# Mutational analysis of an antibody Fv designed against a winged helix-turn-helix regulator

The target was a winged helix-turn-helix transcriptional regulator from unclassified Euryarchaeota, possibly a single domain of it.

Target sequence: MRILERHILLLKTVRKEEPIGIIRLSELLKLPEHKVRYSLRILQQDGIIDPTPEGAVTTPKVREFLAELTESLEHFSTAVSTLRETLK

Starting Fv, with heavy (HC) and light (LC) chains each numbered sequentially: VH: DVQLVESGGGLVQPGGSRKLSCAASGFTLSHASMHWVRQAPEKGLEWVAYISLKSKRIYYADTVKGRFTISRDNPKNTLFLQMTSLRSEDTAMYYCARNVLNYEIYVFYIDVWGAGTTVTVSS VL: DIQLTQSPASLAVSLGQRVTISCRASESVSLLGRNRLQWYQQKPGQPPKLLIYAGSYLESGVPARFSGSGSGTDFSLNIHPVEEDDIAMYFCQQSRRYPVTFGGGTKLEIK

Structure prediction before any mutation:
């Protein structure tokens, strides 16, 4: 969950602020630079983010990725709701 | 036990229509996204369609786009595949399949398949 | 579309031997550092049954003699020791990208 949350937050920030560098991402997200760098590397390997001299930018593949993330969150939300109902 | 039971198959003429049903038991259908997958006689598996939890995301294989419609009736715990303009190449065993998420690694996969129902398209 | 090529198409082995089935994808099936590749067993007249998900994770209730390995484009299903109950077709399947696709299958027989 924490690693997925970090990837999502980083991706949203890049999409809003692109092009954006590691230092600025670290400041906005309040995360250590090494965690920002790791998430950027993963998203770059998957082709979702590209590095440029001006900073990180999103690619057209971002839409497919966001759709899968949305589905994951819907499944998680349903699982949490089910568990909460069992406590009543 | 989790179980998926398909029905509605049978013999149909080319150009005809058929609606398949998939009854889910042992889990709440609205908590799972679902696939239809088919297998022609003595052939491999071909994915047909996908539907998300609330029917907001629906995808089809190119071979069936415009002819098949996936839908769900969550209160009745039932998944459907409406098939129209059937062709001989649609002859297959049709499986419904449950799609689940592993919450530790965030990977989706099909974990349970139904028993299947056969559709035969023949003159 | 991502094509999955399985090899061999069929094989026959003696009880207790090791079987390795290969699946090669036409492009990487990795996303966020996790492989979107599954292995299924299908016995005659039955639906597929999940063995391995995400390349190497064993499904609950599946015997430990099944294992999966590989990453990116090259994956293997290993069965050791082979038992009579393992006579079946085996399919790999990717869920990285729509359309979902399956390998052509590998038929396992016992000599």
């Amino acid at each position: 969950m924490r690693i997925l949350e970090r990837h999502i937050l980083l991706l949203k920030t890049v999409r809003k602020e692109e092009p954006i560098g590691i230092i600025r991402l670290s400041e906005l997200l309040k995360l250590p630079e090494h965690k920002v760098r790791y998430s950027l590397r993963i998203l770059q390997q998957d082709g979702i983010i590209d590095p440029t001299p001006e900073g990180a930018v999103t690619t057209p593949k971002v839409r497919e990725f966001l759709a899968e993330l949305t589905e994951s969150l819907e499944h998680f939300s349903t699982a949490v709701s089910t568990l909460r109902e069992t406590l009543k | 036990d989790v179980q998926l039971v398909e029905s509605g198959g049978g013999l149909v003429q080319p150009g005809g229509s058929r609606k398949l049903s998939c009854a889910a038991s042992g889990f709440t259908l609205s908590h799972a996204s679902m696939h239809w997958v088919r297998q022609a006689p003595e052939k491999g598996l071909e994915w047909v369609a996908y539907i998300s939890l609330k029917s907001k995301r629906i995808y089809y294989a190119d071979t069936v786009k415009g002819r098949f419609t996936i839908s769900r009736d969550n209160p009745k715990n039932t998944l459907f595949l409406q098939m129209t303009s059937l062709r001989s190449e649609d002859t297959a065993m049709y499986y419904c399949a449950r799609n689940v998420l592993n919450y530790e690694i965030y990977v989706f996969y099909i974990d349970v398949w139904g028993a299947g129902t056969t559709v035969t398209v023949s003159s | 579309d991502i094509q999955l090529t399985q090899s061999p198409a069929s094989l026959a082995v003696s009880l207790g031997q090791r079987v390795t089935i290969s699946c090669r994808a036409s492009e990487s099936v990795s996303l966020l550092g996790r492989n979107r590749l599954q292995w299924y067993q299908q016995k005659p007249g039955q639906p597929p049954k999940l063995l391995i998900y995400a390349g190497s994770y064993l499904e609950s209730g599946v015997p430990a003699r099944f294992s999966g390995s590989g990453s990116g484009t090259d994956f293997s299903l290993n069965i050791h020791p082979v038992e009579e109950d393992d006579i079946a077709m085996y399919f790999c399947q990717q869920s990285r990208r729509y359309p979902v696709t399956f390998g052509g299958g590998t038929k396992l027989e016992i000599k």

All structures were computed, and each effect was inferred by comparing predicted interfaces rather than measured.

1. Bearing HC leucine 101 to phenylalanine and LC arginine 36 to tyrosine, the first variant was predicted to bind the target far less readily. In the parent sequence, HC Leu101 in CDR-H3 lay against target Ser72 and His75, and LC Arg36 in CDR-L1 formed a salt bridge with target Glu68. The variant could not be placed reliably on the target. A larger ring may have crowded the helix, and tyrosine lacks the charge for a salt bridge, but the two effects could not be separated.

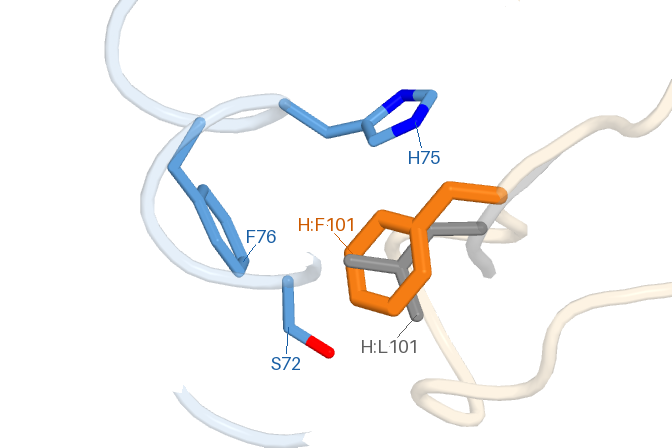
HC leucine 101 to phenylalanine, with the old side chain in gray, the new one in orange, and target Ser72, His75 and Phe76 in blue. Dashes in these pictures mark polar contacts in a single prediction; some don't hold up in repeat predictions, and the text doesn't count them.

2. Relative to the parent sequence, HC serine 33 to tyrosine with LC leucine 32 to methionine gave far worse predicted binding. HC Ser33 in CDR-H1 had hydrogen-bonded to target Glu71 and His75. LC Leu32 in CDR-L1 had rested on target His7 and Phe65, with its backbone bonded to target Asp46. No dependable binding mode emerged. Tyrosine may have been too long for a site suited to a short hydroxyl group, or flexible methionine may have fitted less snugly than leucine.

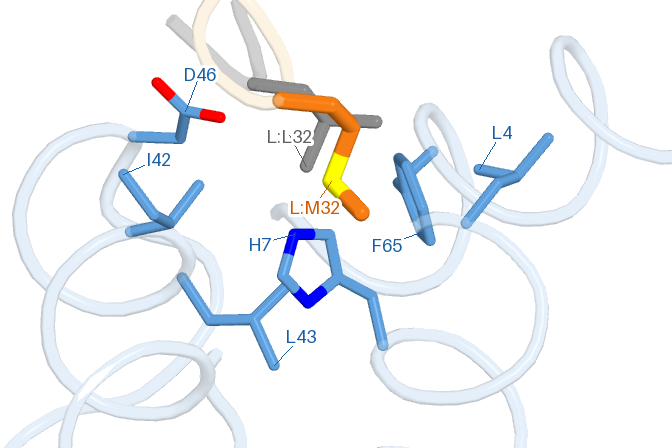
LC leucine 32 to methionine, shown with target Leu4, His7, Ile42, Leu43, Asp46 and Phe65.

3. Carrying HC leucine 53 to tyrosine and HC phenylalanine 108 to isoleucine, the Fv was predicted to be a weaker binder than the parent sequence. HC Leu53 in CDR-H2 had covered target Glu74 and His75, while HC Phe108 in CDR-H3 had spanned target Glu68, Glu71, Ser72 and His75. The position of the variant on the target was uncertain. Either added bulk at HC 53 or a side chain branching close to the backbone at HC 108 could have disturbed the fit around target His75.

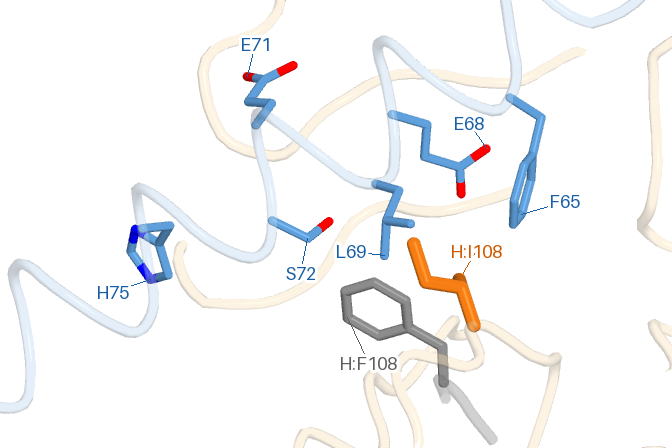
HC phenylalanine 108 to isoleucine, shown with target Phe65, Glu68, Leu69, Glu71, Ser72 and His75.

4. Once HC tyrosine 50 to valine was made, the Fv was expected to grip the target more loosely than the parent sequence did. This CDR-H2 tyrosine had formed a hydrogen bond with target Glu71, and the valine variant had no well-defined placement. Valine removed both the hydroxyl and the aromatic ring, so this result alone did not show which mattered.

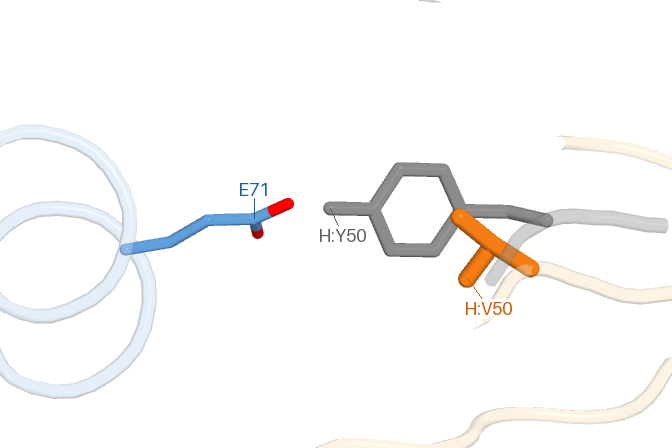
HC tyrosine 50 to valine, shown with target Glu71.

5. With HC serine 33 to proline, the modelled Fv bound the target much less avidly. No trustworthy complex was obtained. Proline has neither a hydroxyl nor a backbone NH, so it probably could not reproduce the bonds of serine to target Glu71 and His75, and it may also have distorted the loop. Together with variant 2, this suggested a need for a small polar residue here.

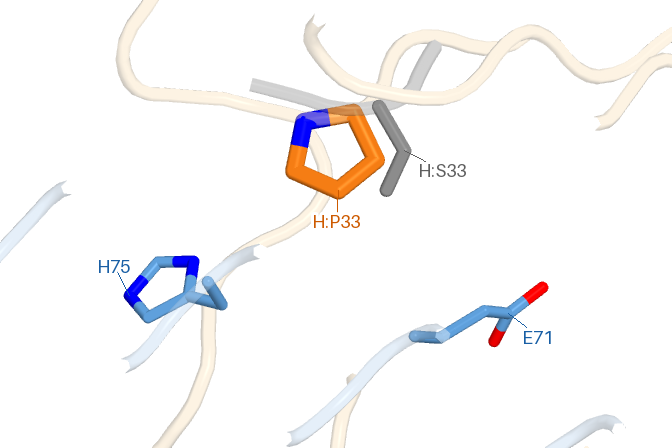
HC serine 33 to proline, shown with target Glu71 and His75.

6. Given HC tyrosine 103 to lysine, the Fv was predicted to bind about as readily as before. In CDR-H3, the tyrosine had hydrogen-bonded to the backbone of target His75 and lain across target His75, Phe76 and Ala79. Lysine kept only the contact with target Phe76, presumably through its aliphatic stem. The ring thus appeared to contribute less than its contacts implied. The parent sequence was retained.

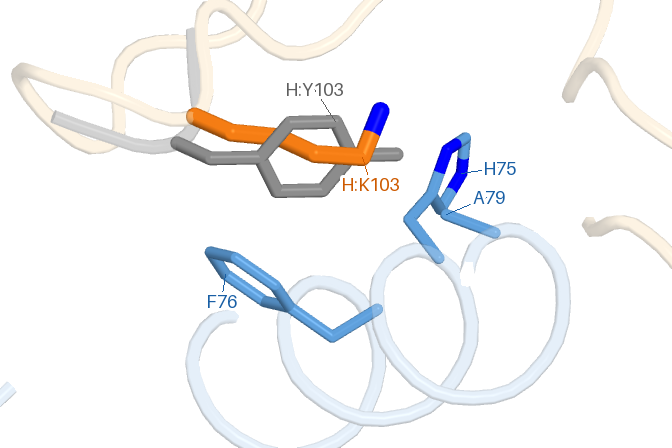
HC tyrosine 103 to lysine, shown with target His75, Phe76 and Ala79.

7. Against the parent sequence, HC tyrosine 103 to proline with LC serine 30 to arginine bound worse in the prediction. LC Ser30 in CDR-L1 had only grazed target Asp46. Arginine could in principle pair with that carboxylate, but the complex was too uncertain to show this, or to show what replaced the tyrosine contacts at target His75, Phe76 and Ala79. Since HC Tyr103 had already proved replaceable, the long arginine was a plausible cause, although it was not tested alone.

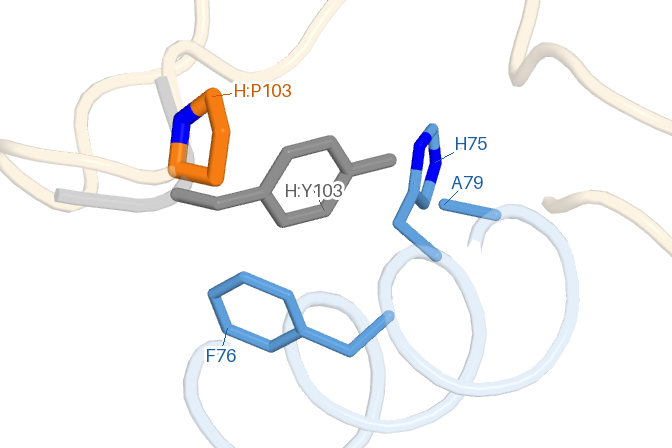
HC tyrosine 103 to proline, shown with target His75, Phe76 and Ala79.

8. Carrying HC tyrosine 103 to lysine and HC tyrosine 106 to alanine, the Fv was computed to be much the same binder as the parent sequence. HC Lys103 again touched only target Phe76. HC Tyr106, also in CDR-H3, had contacted target Met1 and Leu4 and bonded to the backbone of the former, whereas alanine made no persistent contact. Comparison with variant 6 suggested that this tyrosine added little overall. Neither mutation was kept.

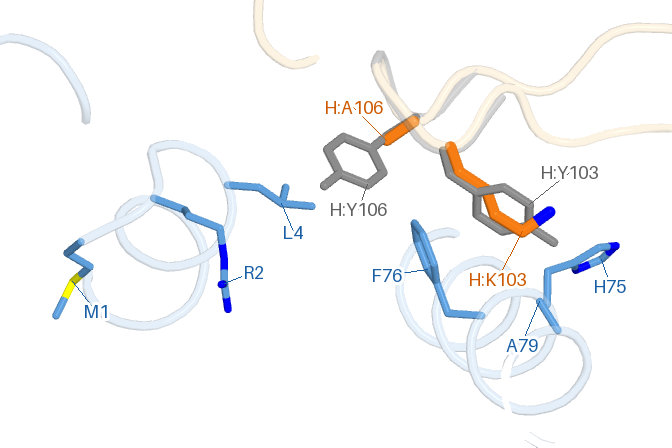
HC tyrosine 103 to lysine and HC tyrosine 106 to alanine, shown with target Met1, Arg2, Leu4, His75, Phe76 and Ala79.

9. Once LC glycine 33 to leucine was introduced, the Fv was expected to hold the target more tightly than the parent sequence did. The glycine in CDR-L1 had scarcely reached target Ile42, whereas leucine packed against it. Covering this nonpolar side chain with another probably accounted for the gain, which came despite a lost contact between HC His31 and target Thr82. This variant became the parent sequence.

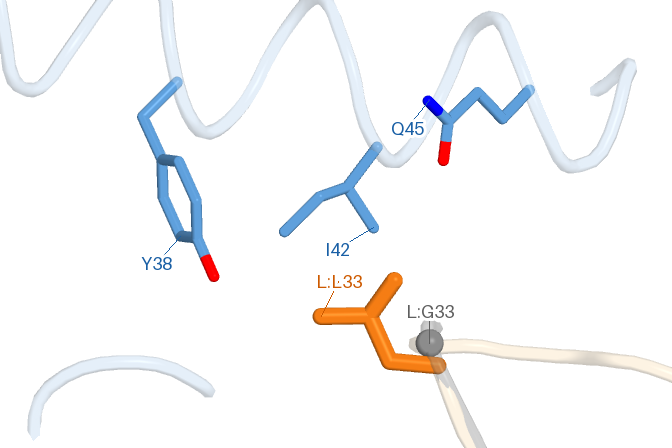
LC glycine 33 to leucine, shown with target Tyr38, Ile42 and Gln45.

10. With HC lysine 56 to valine, the predicted avidity for the target stayed about the same. The lysine in CDR-H2 had made only marginal contact with target Glu74, and valine made no lasting contact. Opposite charges that approach only loosely tend to be screened by water, which may explain why the lysine was dispensable. The mutation was not adopted.

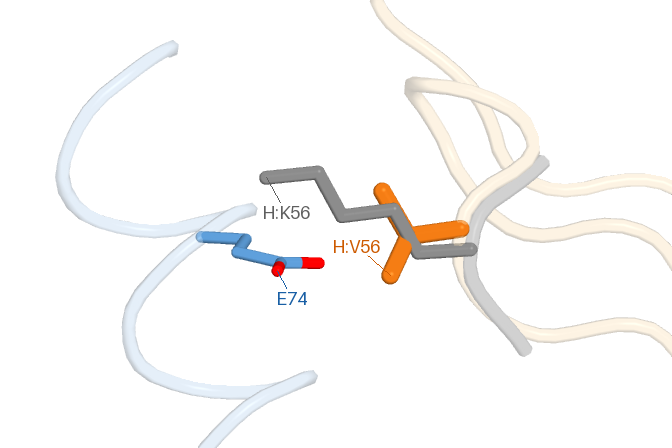
HC lysine 56 to valine, shown with target Glu74.

11. Bearing HC tyrosine 106 to phenylalanine, the Fv was predicted to bind the target more readily. The hydrogen bond to the backbone of target Met1 disappeared, but the ring stayed on target Leu4 and also reached target Ser72 and Phe76. Without its hydroxyl, it seemingly settled into a largely nonpolar patch between two helices. This agreed with variant 8, since tyrosine and alanine had both left that patch underused. The mutation was carried forward.

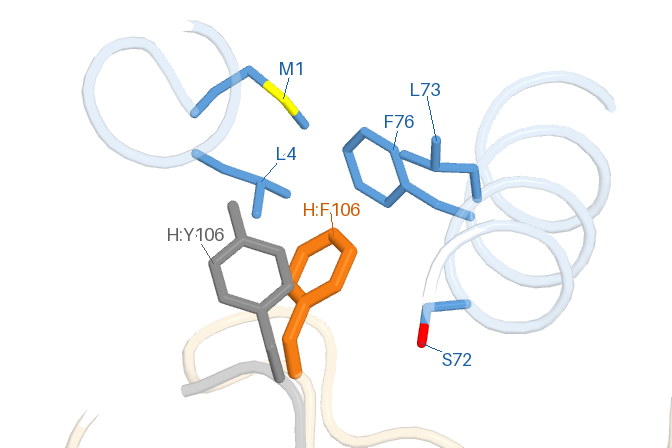
HC tyrosine 106 to phenylalanine, shown with target Met1, Leu4, Ser72, Leu73 and Phe76.

12. Compared with the parent sequence, HC tyrosine 103 to proline with HC phenylalanine 108 to leucine bound about equally well in the model. HC Leu108 preserved the contacts of the ring with target Glu71, Ser72 and His75, while HC Pro103 kept target Phe76 but gave up His75 and Ala79. Elsewhere, HC Ser33 gained hydrogen bonds to target Glu71 and His75, and HC Leu101 reached target Phe76, perhaps in compensation. Proline was therefore tolerable in this setting, which added to the suspicion on LC Arg30 in variant 7. The parent sequence was unchanged.

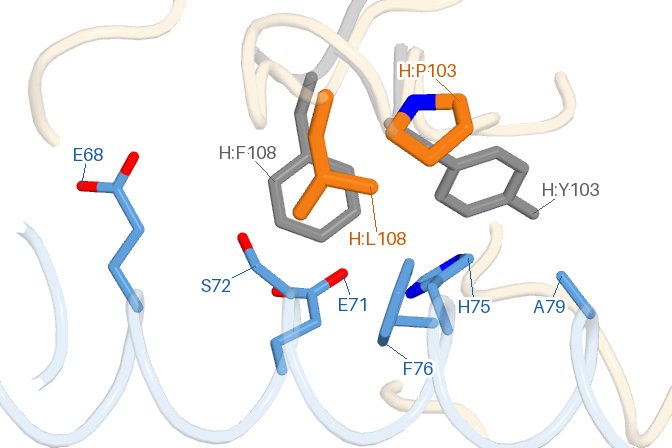
HC phenylalanine 108 to leucine and HC tyrosine 103 to proline, shown with target Glu68, Glu71, Ser72, His75, Phe76 and Ala79.

13. Carrying HC tyrosine 109 to phenylalanine, the Fv was predicted to differ little from the parent sequence as a binder. Neither residue at this CDR-H3 position engaged the target consistently. Unlike at HC 106, removing the hydroxyl opened up no new packing, and the mutation was set aside.

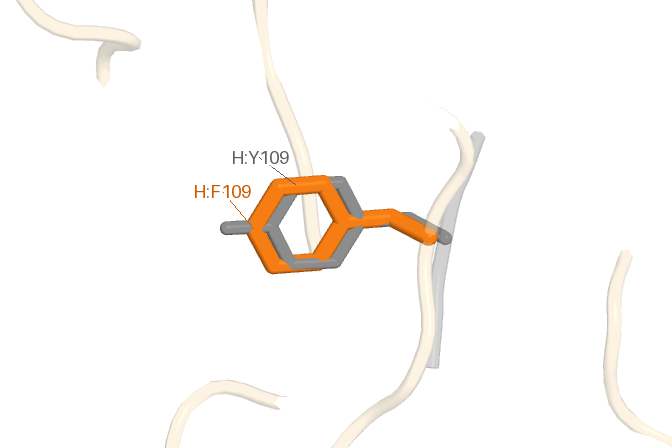
HC tyrosine 109 to phenylalanine, with no target residue near enough to be drawn.

14. Once HC tyrosine 50 to phenylalanine and LC glutamate 59 to histidine were made, the Fv was expected to grip the target more tightly than the parent sequence did. HC Phe50 lost the hydrogen bond to target Glu71 and only brushed that residue. LC position 59, in CDR-L2, had no stable target contact before or after. The contacts did not explain the gain, and neither mutation could be credited alone. Read alongside variant 4, however, the result suggested that the ring at HC 50 mattered more than its hydroxyl. Both mutations entered the parent sequence.

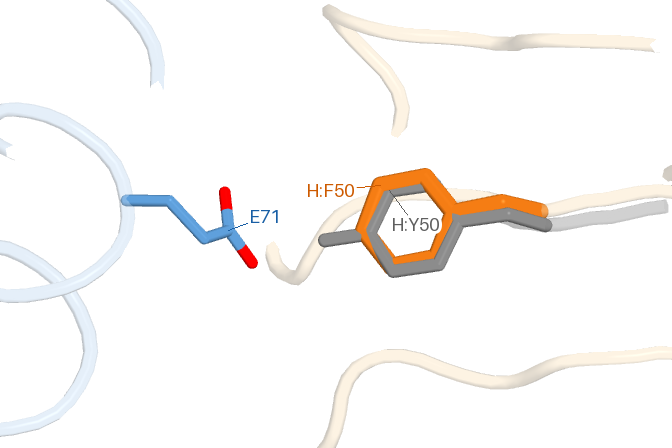
HC tyrosine 50 to phenylalanine, shown with target Glu71.

15. With HC serine 52 to alanine and LC leucine 32 to phenylalanine, the modelled Fv bound the target far less avidly. HC position 52, in CDR-H2, remained at the fringe of target Glu71. LC Phe32 kept the backbone bond to target Asp46 and the contact with target Phe65, and added target Leu4, His7, Ile42 and Leu43. Meanwhile, HC Arg57 gained contact with target Ala67 but lost its salt bridge to target Glu74. The larger ring may have displaced the Fv, or the missing serine hydroxyl may have unsettled CDR-H2. In either case, broader packing did not bring a better prediction, and both mutations were discarded.

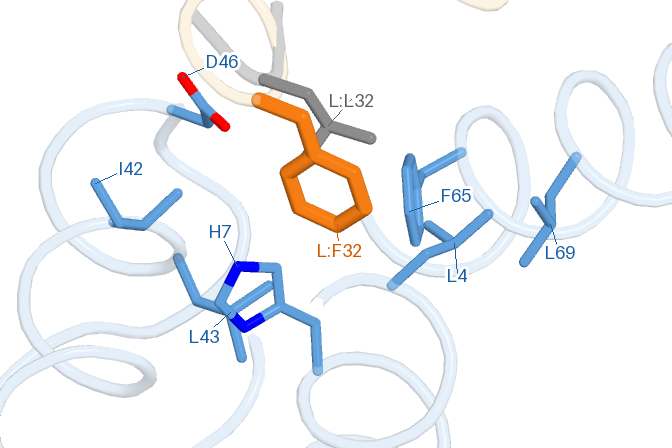
LC leucine 32 to phenylalanine, shown with target Leu4, His7, Ile42, Leu43, Asp46, Phe65 and Leu69.

16. Given LC glycine 55 to alanine, the Fv was predicted to bind much as before. This CDR-L2 position had no sustained contact with the target in either form, so the added methyl group apparently had nothing there to engage. The parent sequence was kept.

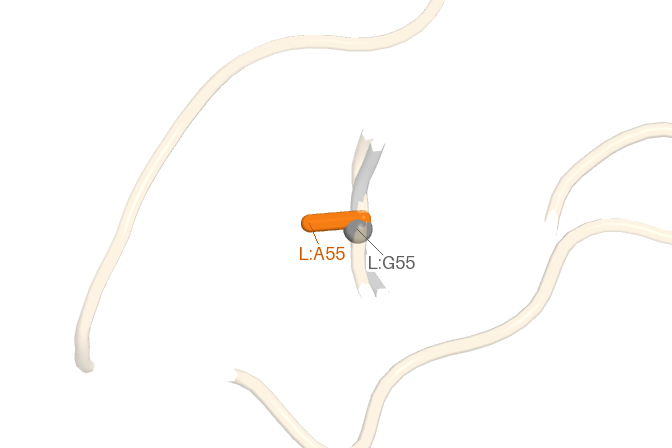
LC glycine 55 to alanine, with no target residue near enough to be drawn.

The best design overall was variant 14, which combined LC glycine 33 to leucine, HC tyrosine 106 to phenylalanine, HC tyrosine 50 to phenylalanine and LC glutamate 59 to histidine. It was predicted to bind far better than the starting Fv, although its modelled interface was only moderately certain.

Final sequence: VH: DVQLVESGGGLVQPGGSRKLSCAASGFTLSHASMHWVRQAPEKGLEWVAFISLKSKRIYYADTVKGRFTISRDNPKNTLFLQMTSLRSEDTAMYYCARNVLNYEIFVFYIDVWGAGTTVTVSS VL: DIQLTQSPASLAVSLGQRVTISCRASESVSLLLRNRLQWYQQKPGQPPKLLIYAGSYLHSGVPARFSGSGSGTDFSLNIHPVEEDDIAMYFCQQSRRYPVTFGGGTKLEIK

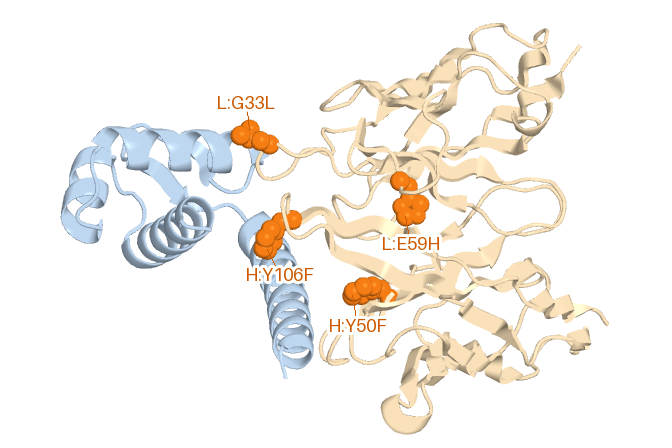
The whole final complex, with the target in pale blue, the binder in pale orange and the side chains that differ from the start as orange spheres.

Taken together, the predictions favored a binder that covered the target helix from Glu68 to Ala79 with nonpolar side chains, especially around His75. That packing came from HC Leu53, Leu101 and Phe108, with leucine also tolerated at HC 108 in one pairing. Phenylalanine was preferred at HC 106, bridging target Leu4 and Phe76, whereas HC 103 accepted quite different residues. On the other side, the predictions favored leucines at LC 31, 32 and 33, against target Asp46, Phe65 and Ile42.

The favored polar contacts were a small hydrogen-bonding residue at HC 33 facing target His75, HC Arg57 paired with target Glu71 and Glu74, and LC Arg97 paired with target Glu64, despite its closeness to target Lys61. An aromatic ring was preferred at HC 50, where the hydroxyl appeared dispensable.

The predictions argued against proline at HC 33 and valine at HC 50. They also discouraged larger residues at HC 33, 53 and 101 and LC 30, and replacement of LC Leu32 or Arg36, although this evidence came only from paired mutations. Added bulk was most clearly favored where it filled unused space beside a nonpolar target residue, as at Ile42.